A tryptophan on a loop is the most distinctive residue of this site on a PqqD family protein from Lachnospiraceae. Nearby are a short strand and a helix bearing phenylalanine and isoleucine. The binder facing them is a helical miniprotein of 64 residues.

Target sequence: MGRKKEKKENYLDYVFMKNPAYAWKEKEDGLVCLIIEWKGFYHWLAQKVFHRPKQSEIAMDALGSFVWKQLDGKRDMHEVAELVKQEFGEKADPVYERLIKFVEIMRDNKFVLLKEERKDA

Starting binder: EEEEEKRKFIERMAKVLYRYYKKYYKKNGKRGREILRMLMIILMPLASENGISLEEFYAILFSQ

Backbone model:
Amino acid sequence: MGRKKEKKENYLDYVFMKNPAYAWKEKEDGLVCLIIEWKGFYHWLAQKVFHRPKQSEIAMDALGSFVWKQLDGKRDMHEVAELVKQEFGEKADPVYERLIKFVEIMRDNKFVLLKEERKDA
Amino acid sequence: EEEEEKRKFIERMAKVLYRYYKKYYKKNGKRGREILRMLMIILMPLASENGISLEEFYAILFSQ
């Protein structure tokens, strides 16, 4: 019946969720911005001493914005890639390479989190 | 012209980051990657303020 699945290095089987530590907004043009709120000692120092803004924004392009919206902790990357192909067609090519690179960037910055490791319970 | 100056600034920043990325990411463990992450998060909003998306910033970075 069900055997324990061996953990593969196939990135397309991973499921990611947005990191709730980072707010985001969708602009009128459909593009996503991540909102970076400086916290802790650095926030206090920057605001009181250097008068820096409390928040910074990081803009995404059309492909990244679409992908970001699909990262719901339920879809794996294979499903996300199919949605990207449906939305953008040939403009997304090579879709798997671009998707994986984007998600790796997001994971490395901790903007997204691997939802659940496929571990034996 | 101002836009060209901003792009030149971002390209210089990407070049510096790429040198740090090349030197530290592959050779350093978790601490090196965390330092690079913090630097990237500091610089990404500057790129966005200059009309450069996150994806474009990384494309410039990896083209070095």

Every structure and binding effect here is a computer prediction, not a measurement. Each variant carries two substitutions in the binder and is compared with the parent, the best design so far.

## Ser53 and Tyr58

Here p.Ser53Ala with p.Tyr58Ala keeps predicted binding about steady. Ala53, in a loop, still rests on the target's Met60 and Asp61. Ala58, in helix 3, gives up a hydrogen bond to target Asn109 but reaches Phe102 as well as Ile105, suggesting that the tyrosine is dispensable. The parent stays.

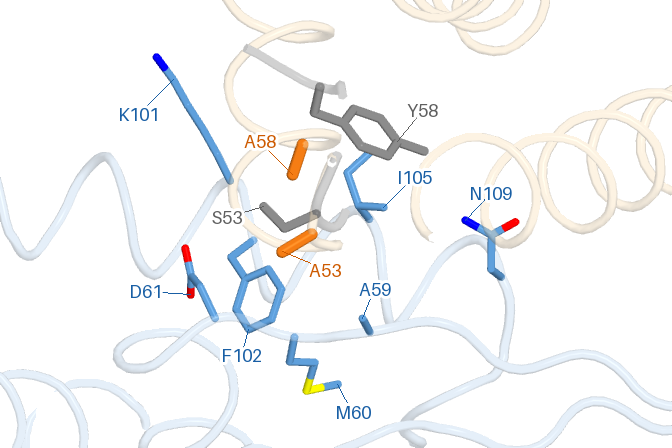
Substitutions p.Ser53Ala and p.Tyr58Ala near Met60, Asp61 and Ile105, with old side chains gray, new ones orange and target residues blue. Only one of the repeated predictions is pictured each time, with dashes for its possible hydrogen bonds; the description keeps to bonds found in a majority of the models.

## Ser48 and Tyr58

Predicted binding after p.Ser48Arg and p.Tyr58Asp is worse than the parent's, and no reliable pose emerges. Ser48, in helix 2, hydrogen-bonds to the backbone of target Ala59. Arginine may be too long there, and aspartate probably suits the greasy Ile105 poorly.

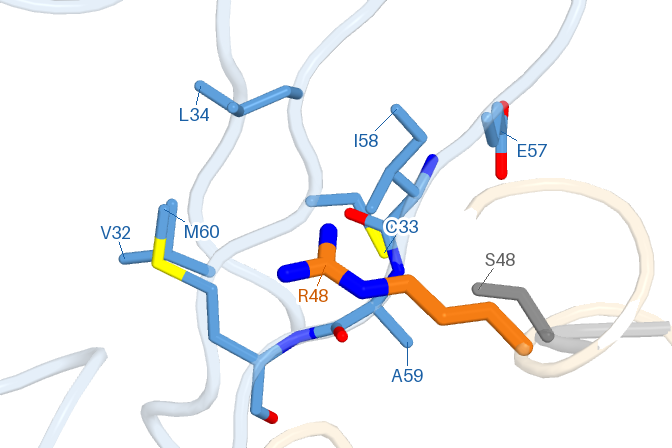
Substitution p.Ser48Arg, laid onto the parent's pose, near target Ile58 and Ala59.

## Met44 and Glu55

With p.Met44Val and p.Glu55Asp introduced, predicted affinity falls, and the placement is uncertain. In the parent, Met44 lies against target Ile58 and Phe111, while Glu55 hydrogen-bonds to the backbone of target Asp61 and Gly64. Both side chains get shorter, so either might fall short of its partners.

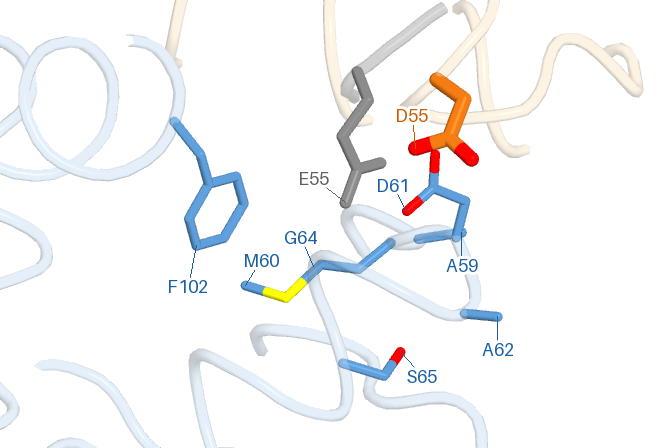
Substitution p.Glu55Asp, laid onto the parent's pose, near target Asp61 and Gly64.

## Tyr58 and Leu61

For p.Tyr58Val with p.Leu61Ile, the prediction is improved binding. Val58 trades the bond to target Asn109 for packing against Lys101, Phe102 and Ile105, and Ile61 grazes Ile105 where leucine had no lasting contact. The binder's Leu54 also gains target Met60 and Phe102. Compact hydrophobic groups seem to suit this helix face, and the pair becomes the parent.

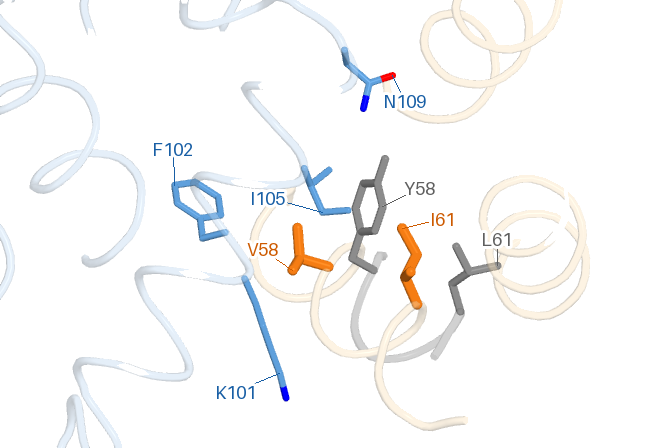
Substitutions p.Tyr58Val and p.Leu61Ile beside target Lys101, Phe102 and Ile105.

## Tyr18 and Tyr21

Introduce p.Tyr18Ser and p.Tyr21Glu and you get a predicted decline in binding. Both helix 1 tyrosines hydrogen-bond to target Asp108, and Tyr18 also leans on Ile105. Neither replacement keeps hold: serine is probably too short, and glutamate shares the aspartate's charge.

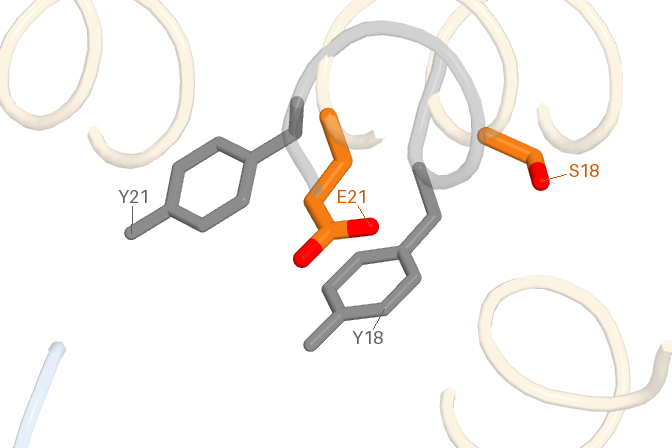
Substitutions p.Tyr18Ser and p.Tyr21Glu, with the old binder laid onto the new pose and no target residue close enough to draw.

## Tyr21 and Phe62

Under p.Tyr21Phe and p.Phe62Trp, modelled binding is far worse, with no dependable pose. Phe21 lacks the hydroxyl that bonds to the backbone of target Asp108. In helix 3, tryptophan may overfill the spot where Phe62 meets target Lys101 and Ile105.

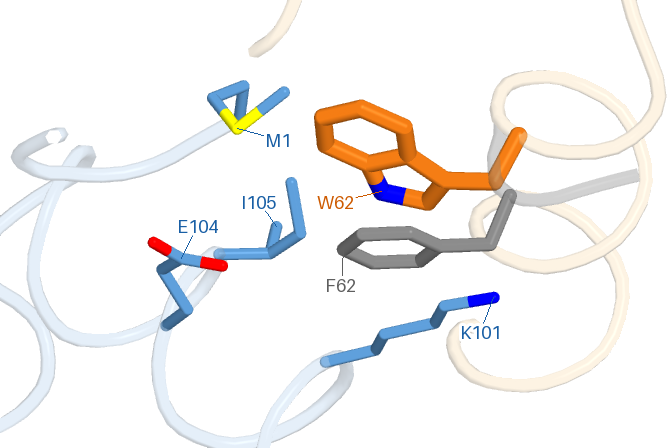
Substitution p.Phe62Trp near target Lys101, Glu104 and Ile105.

## Tyr21 and Arg37

Here p.Tyr21Arg with p.Arg37Leu sharply lowers predicted binding and leaves the pose unresolved. The parent's Arg37 hydrogen-bonds to target Tyr22 and lies along Asn109 and Lys110. Leucine cannot make that bond, and Arg21, despite a charge that complements target Asp108, does not rescue the pair.

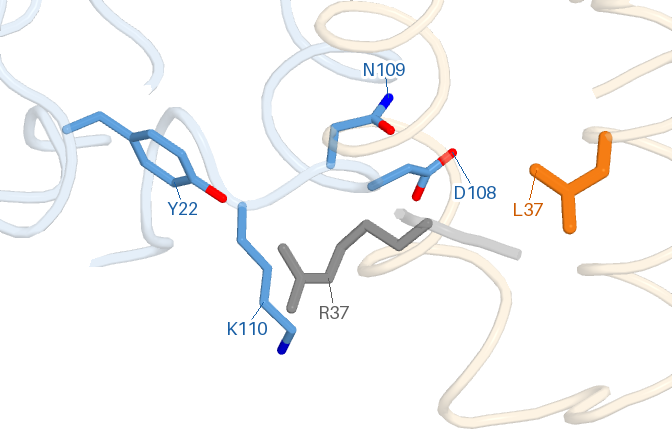
Substitution p.Arg37Leu, laid onto the parent's pose, near target Tyr22, Asn109 and Lys110.

## Met40 and Ile42

Computed binding after p.Met40Phe and p.Ile42Val is far below the parent's. Phe40 meets target Ile105, where methionine only brushed Asn109, and position 42 moves from the loop tryptophan, Trp38, to target Leu45 and Phe50. The binder's Arg37 and Ile41 also lose contacts, so helix 2 may sit differently, though the size of the drop is unexplained.

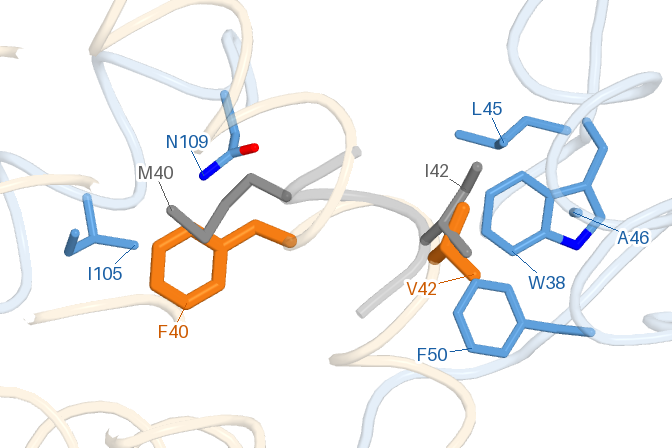
Substitutions p.Met40Phe and p.Ile42Val among target Trp38, Leu45, Phe50 and Ile105.

## Leu54 and Phe62

With p.Leu54Ser and p.Phe62Met introduced, expected affinity falls steeply, and the binder finds no settled position. Leu54 nestles among target Ile58, Met60, Phe102 and Met106, its backbone bonded to that of Ala59. Small, polar serine would probably leave this hollow unfilled, while Met62 removes a ring from target Ile105.

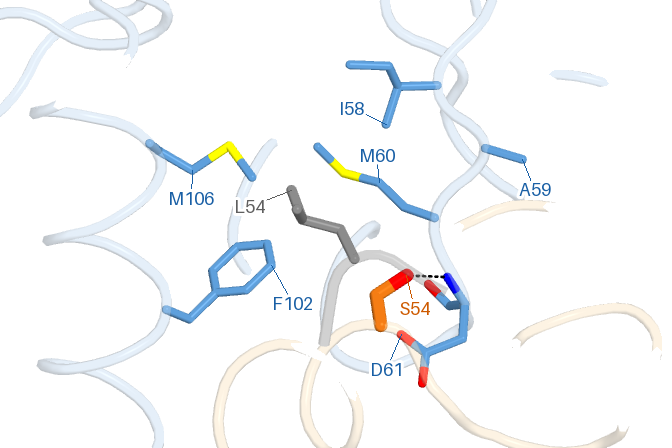
Substitution p.Leu54Ser among target Ile58, Met60, Phe102 and Met106.

## Arg37 and Phe62

For p.Arg37Tyr with p.Phe62Gln, the prediction is greatly weakened binding, without a trustworthy pose. Tyrosine may not reproduce arginine's flexible reach to target Tyr22, and glutamine offers a polar group to target Ile105. Either could be responsible.

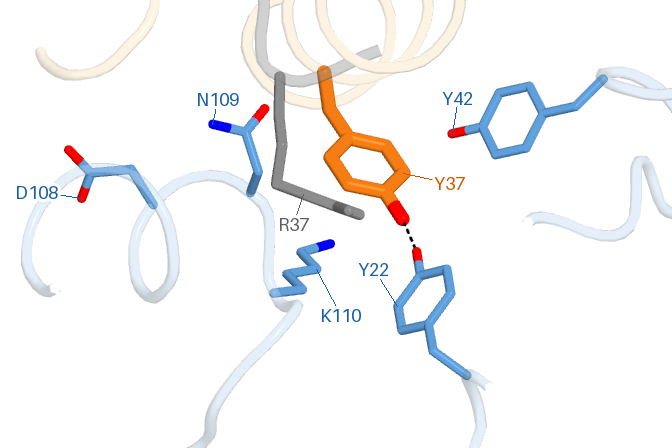
Substitution p.Arg37Tyr near target Tyr22, Asn109 and Lys110.

## Glu49 and Glu55

Introduce p.Glu49Arg and p.Glu55Gln and you get a large predicted decline. Reversing the charge at 49 removes a salt bridge with target Arg52. Gln55 sheds the like charge beside target Asp61, but also loses the backbone bonds to Asp61 and Gly64, plausibly a poor trade.

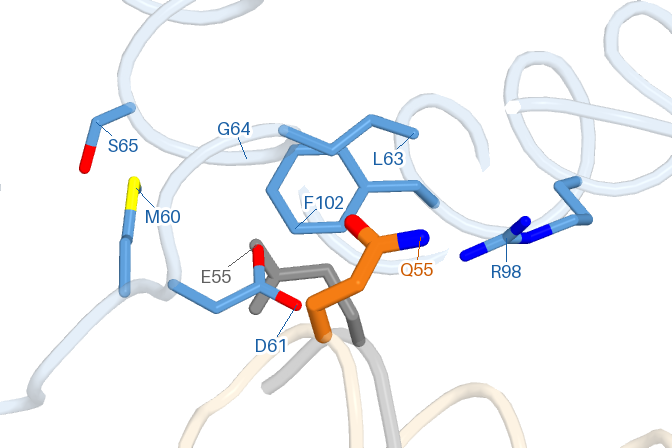
Substitution p.Glu55Gln near target Asp61, Gly64 and Phe102.

## Tyr18 and Glu55

Under p.Tyr18Arg and p.Glu55Asn, modelled binding is worse. Arg18 keeps neither of the tyrosine's target partners, Ile105 and Asp108. Asn55 hydrogen-bonds to target Asp61 but misses Gly64, hinting that a carboxylate engages this stretch of backbone better than an amide.

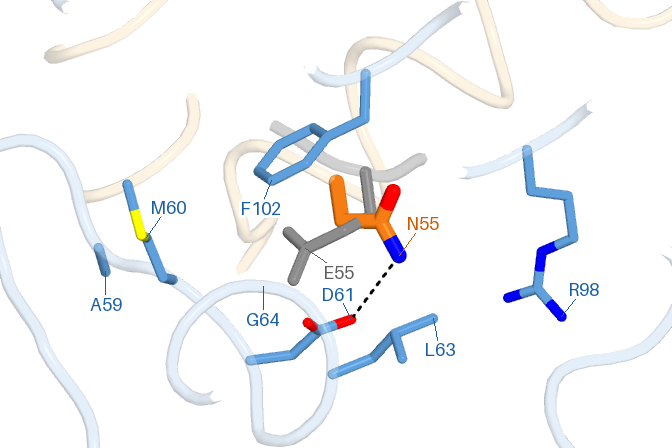
Substitution p.Glu55Asn near target Asp61, Gly64 and Phe102.

## Tyr21 and Arg37 again

Here p.Tyr21His with p.Arg37Met lowers predicted binding. The shorter His21 only skims target Asp108, while Met37 still lies along target Asn109 and Lys110 but cannot bond to Tyr22. The loss of polar tips in the right places may be the cost.

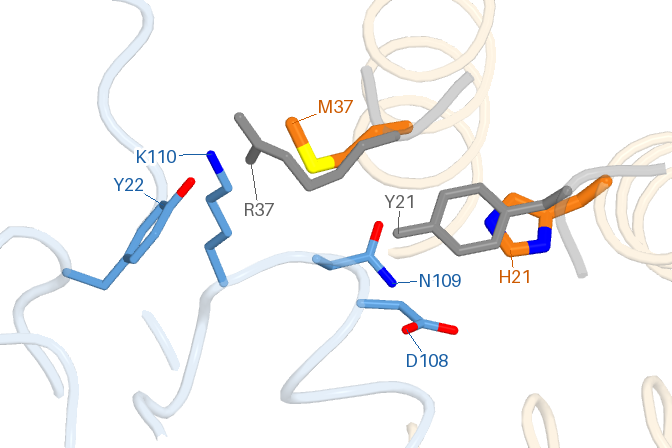
Substitutions p.Tyr21His and p.Arg37Met near target Tyr22, Asp108, Asn109 and Lys110.

## Ile42 and Glu55

Predicted binding after p.Ile42Ala and p.Glu55Asp is better than the parent's. Ala42 still touches target Trp38, which the binder's Met38 now reaches too. Asp55 gives up some packing but keeps the backbone bonds to target Asp61 and Gly64. Aspartate can evidently reach, so its earlier decline may reflect Val44 or the older parent. Both substitutions carry forward.

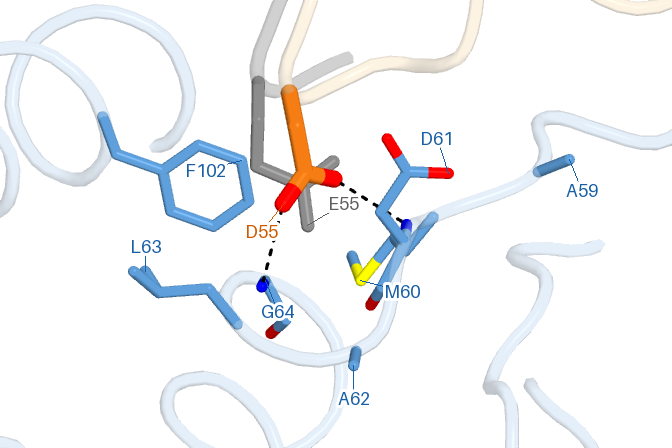
Substitution p.Glu55Asp near target Asp61 and Gly64.

## Asp55 and Val58

With p.Asp55Glu and p.Val58Phe introduced, predicted affinity falls sharply. The restored glutamate remains near the like charge of target Asp61 without its former backbone bonds. Phe58 gains target Met106 but loses Lys101, and the binder's Lys22 loses its salt bridge to target Glu104. Since glutamate made those bonds in earlier parents, the bulky ring may be displacing the binder.

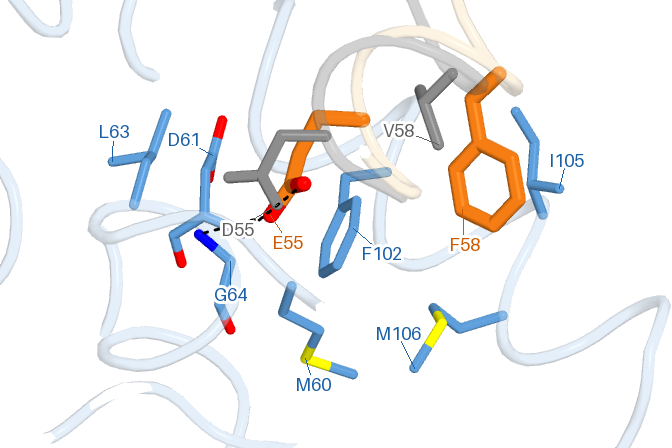
Substitutions p.Asp55Glu and p.Val58Phe near target Asp61, Phe102, Ile105 and Met106.

## Tyr25 and Pro45

For p.Tyr25Glu with p.Pro45Ala, the prediction is improved binding. Ala45 only brushes target Ser56, Ile58 and their neighbors, where proline packed, but the binder's Leu39 and Ala42 gain target Val49 and Phe50, respectively. Removing proline may let helix 2 relax. Glu25 replaces a tyrosine with no lasting contact and sits near the like-charged target Asp108, which explains no gain. This pair becomes the parent.

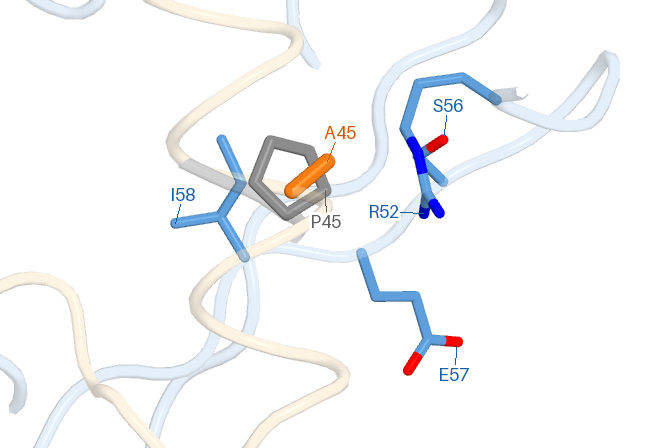
Substitution p.Pro45Ala beside target Arg52, Ser56, Glu57 and Ile58.

## Lys26 and Met44

Introduce p.Lys26Arg and p.Met44Phe and you get a predicted decline. Position 26 stays clear of the target. Phe44 keeps methionine's target partners, Ile58 and Phe111, and adds Ile105 and Asn109, so the extra contact may really be crowding.

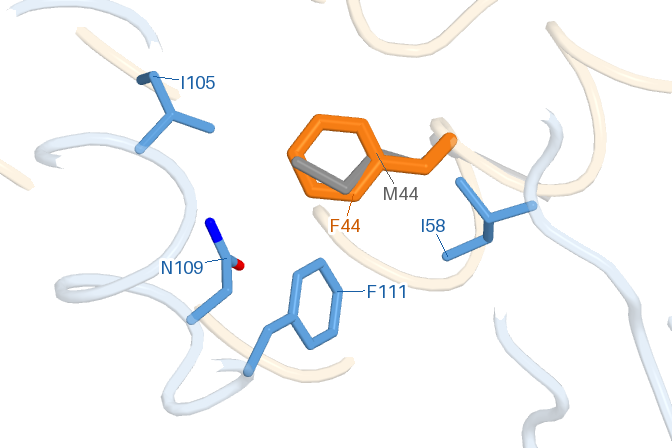
Substitution p.Met44Phe among target Ile58, Ile105, Asn109 and Phe111.

## Met44 and Ser48

Under p.Met44Phe and p.Ser48Thr, modelled binding is worse. Thr48 preserves the bond to the target's Ala59 backbone and adds packing along the strand, while Phe44 again reaches target Asn109. The binder's Leu39 lets go of target Val49, perhaps because the added bulk nudges helix 2.

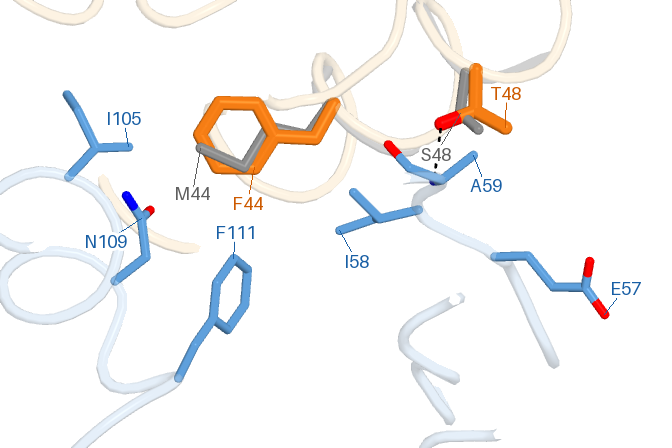
Substitutions p.Met44Phe and p.Ser48Thr near target Ile58, Ala59 and Phe111.

## Glu11 and Met44

Here p.Glu11Lys with p.Met44Phe lowers predicted binding. Neither residue at 11 holds a target contact, and Phe44 again spreads onto target Ile105 and Asn109. The ring is never tested alone, but declines with three different partners make it the likely cause.

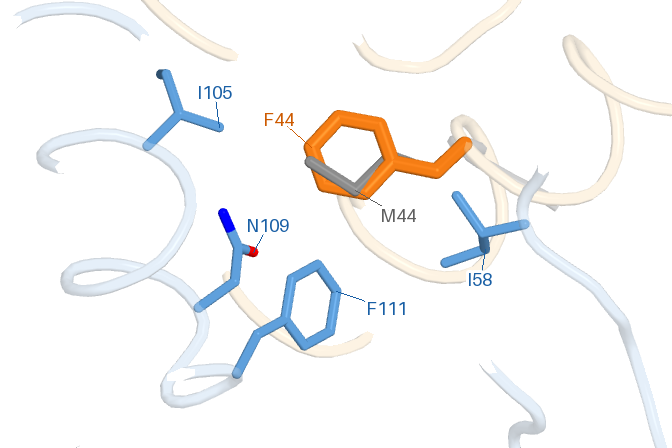
Substitution p.Met44Phe beside target Ile58, Ile105, Asn109 and Phe111.

## What this target wants

The best design carries p.Tyr25Glu, p.Ile42Ala, p.Pro45Ala, p.Glu55Asp, p.Tyr58Val and p.Leu61Ile. Its interface is modelled with confidence, and its predicted binding is far better than the starting binder's.

Final binder: EEEEEKRKFIERMAKVLYRYYKKYEKKNGKRGREILRMLMIALMALASENGISLDEFVAIIFSQ

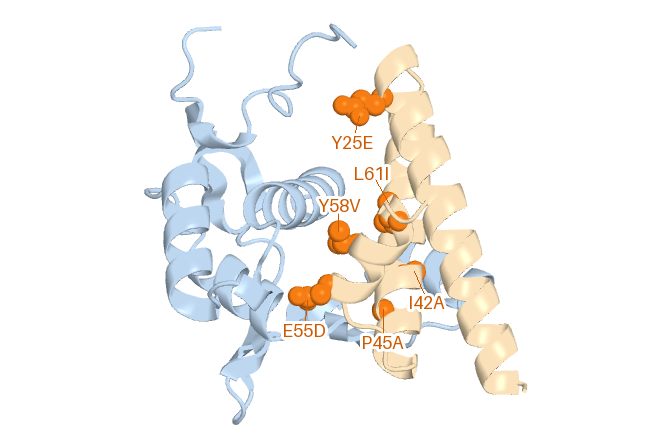
The final complex, with the target pale blue, the binder pale orange and side chains that differ from the start as orange spheres.

Because substitutions come in pairs, single-position preferences are inferences. The predictions favor hydrophobic side chains that fit without crowding: Leu54 against target Ile58, Met60 and Phe102; Val58, Ile61 and Phe62 around target Ile105; and flexible Met44 against target Ile58 and Phe111. At the target's Trp38, they favor Ile41 with a small neighbor, Ala42, and further along helix 2, alanine at 45.

Around that core, they favor well-placed polar groups: Tyr18, Tyr21 and Lys22 for target Asp108, Arg37 for target Tyr22, Glu49 for target Arg52, Ser48 for the target's Ala59 backbone, and Asp55 for its backbone at Asp61 and Gly64. They argue against stripping those hydrogen bonds, putting polar residues at 54, 58 or 62, or introducing phenylalanine at 40, 44 or 58, even where it adds contacts.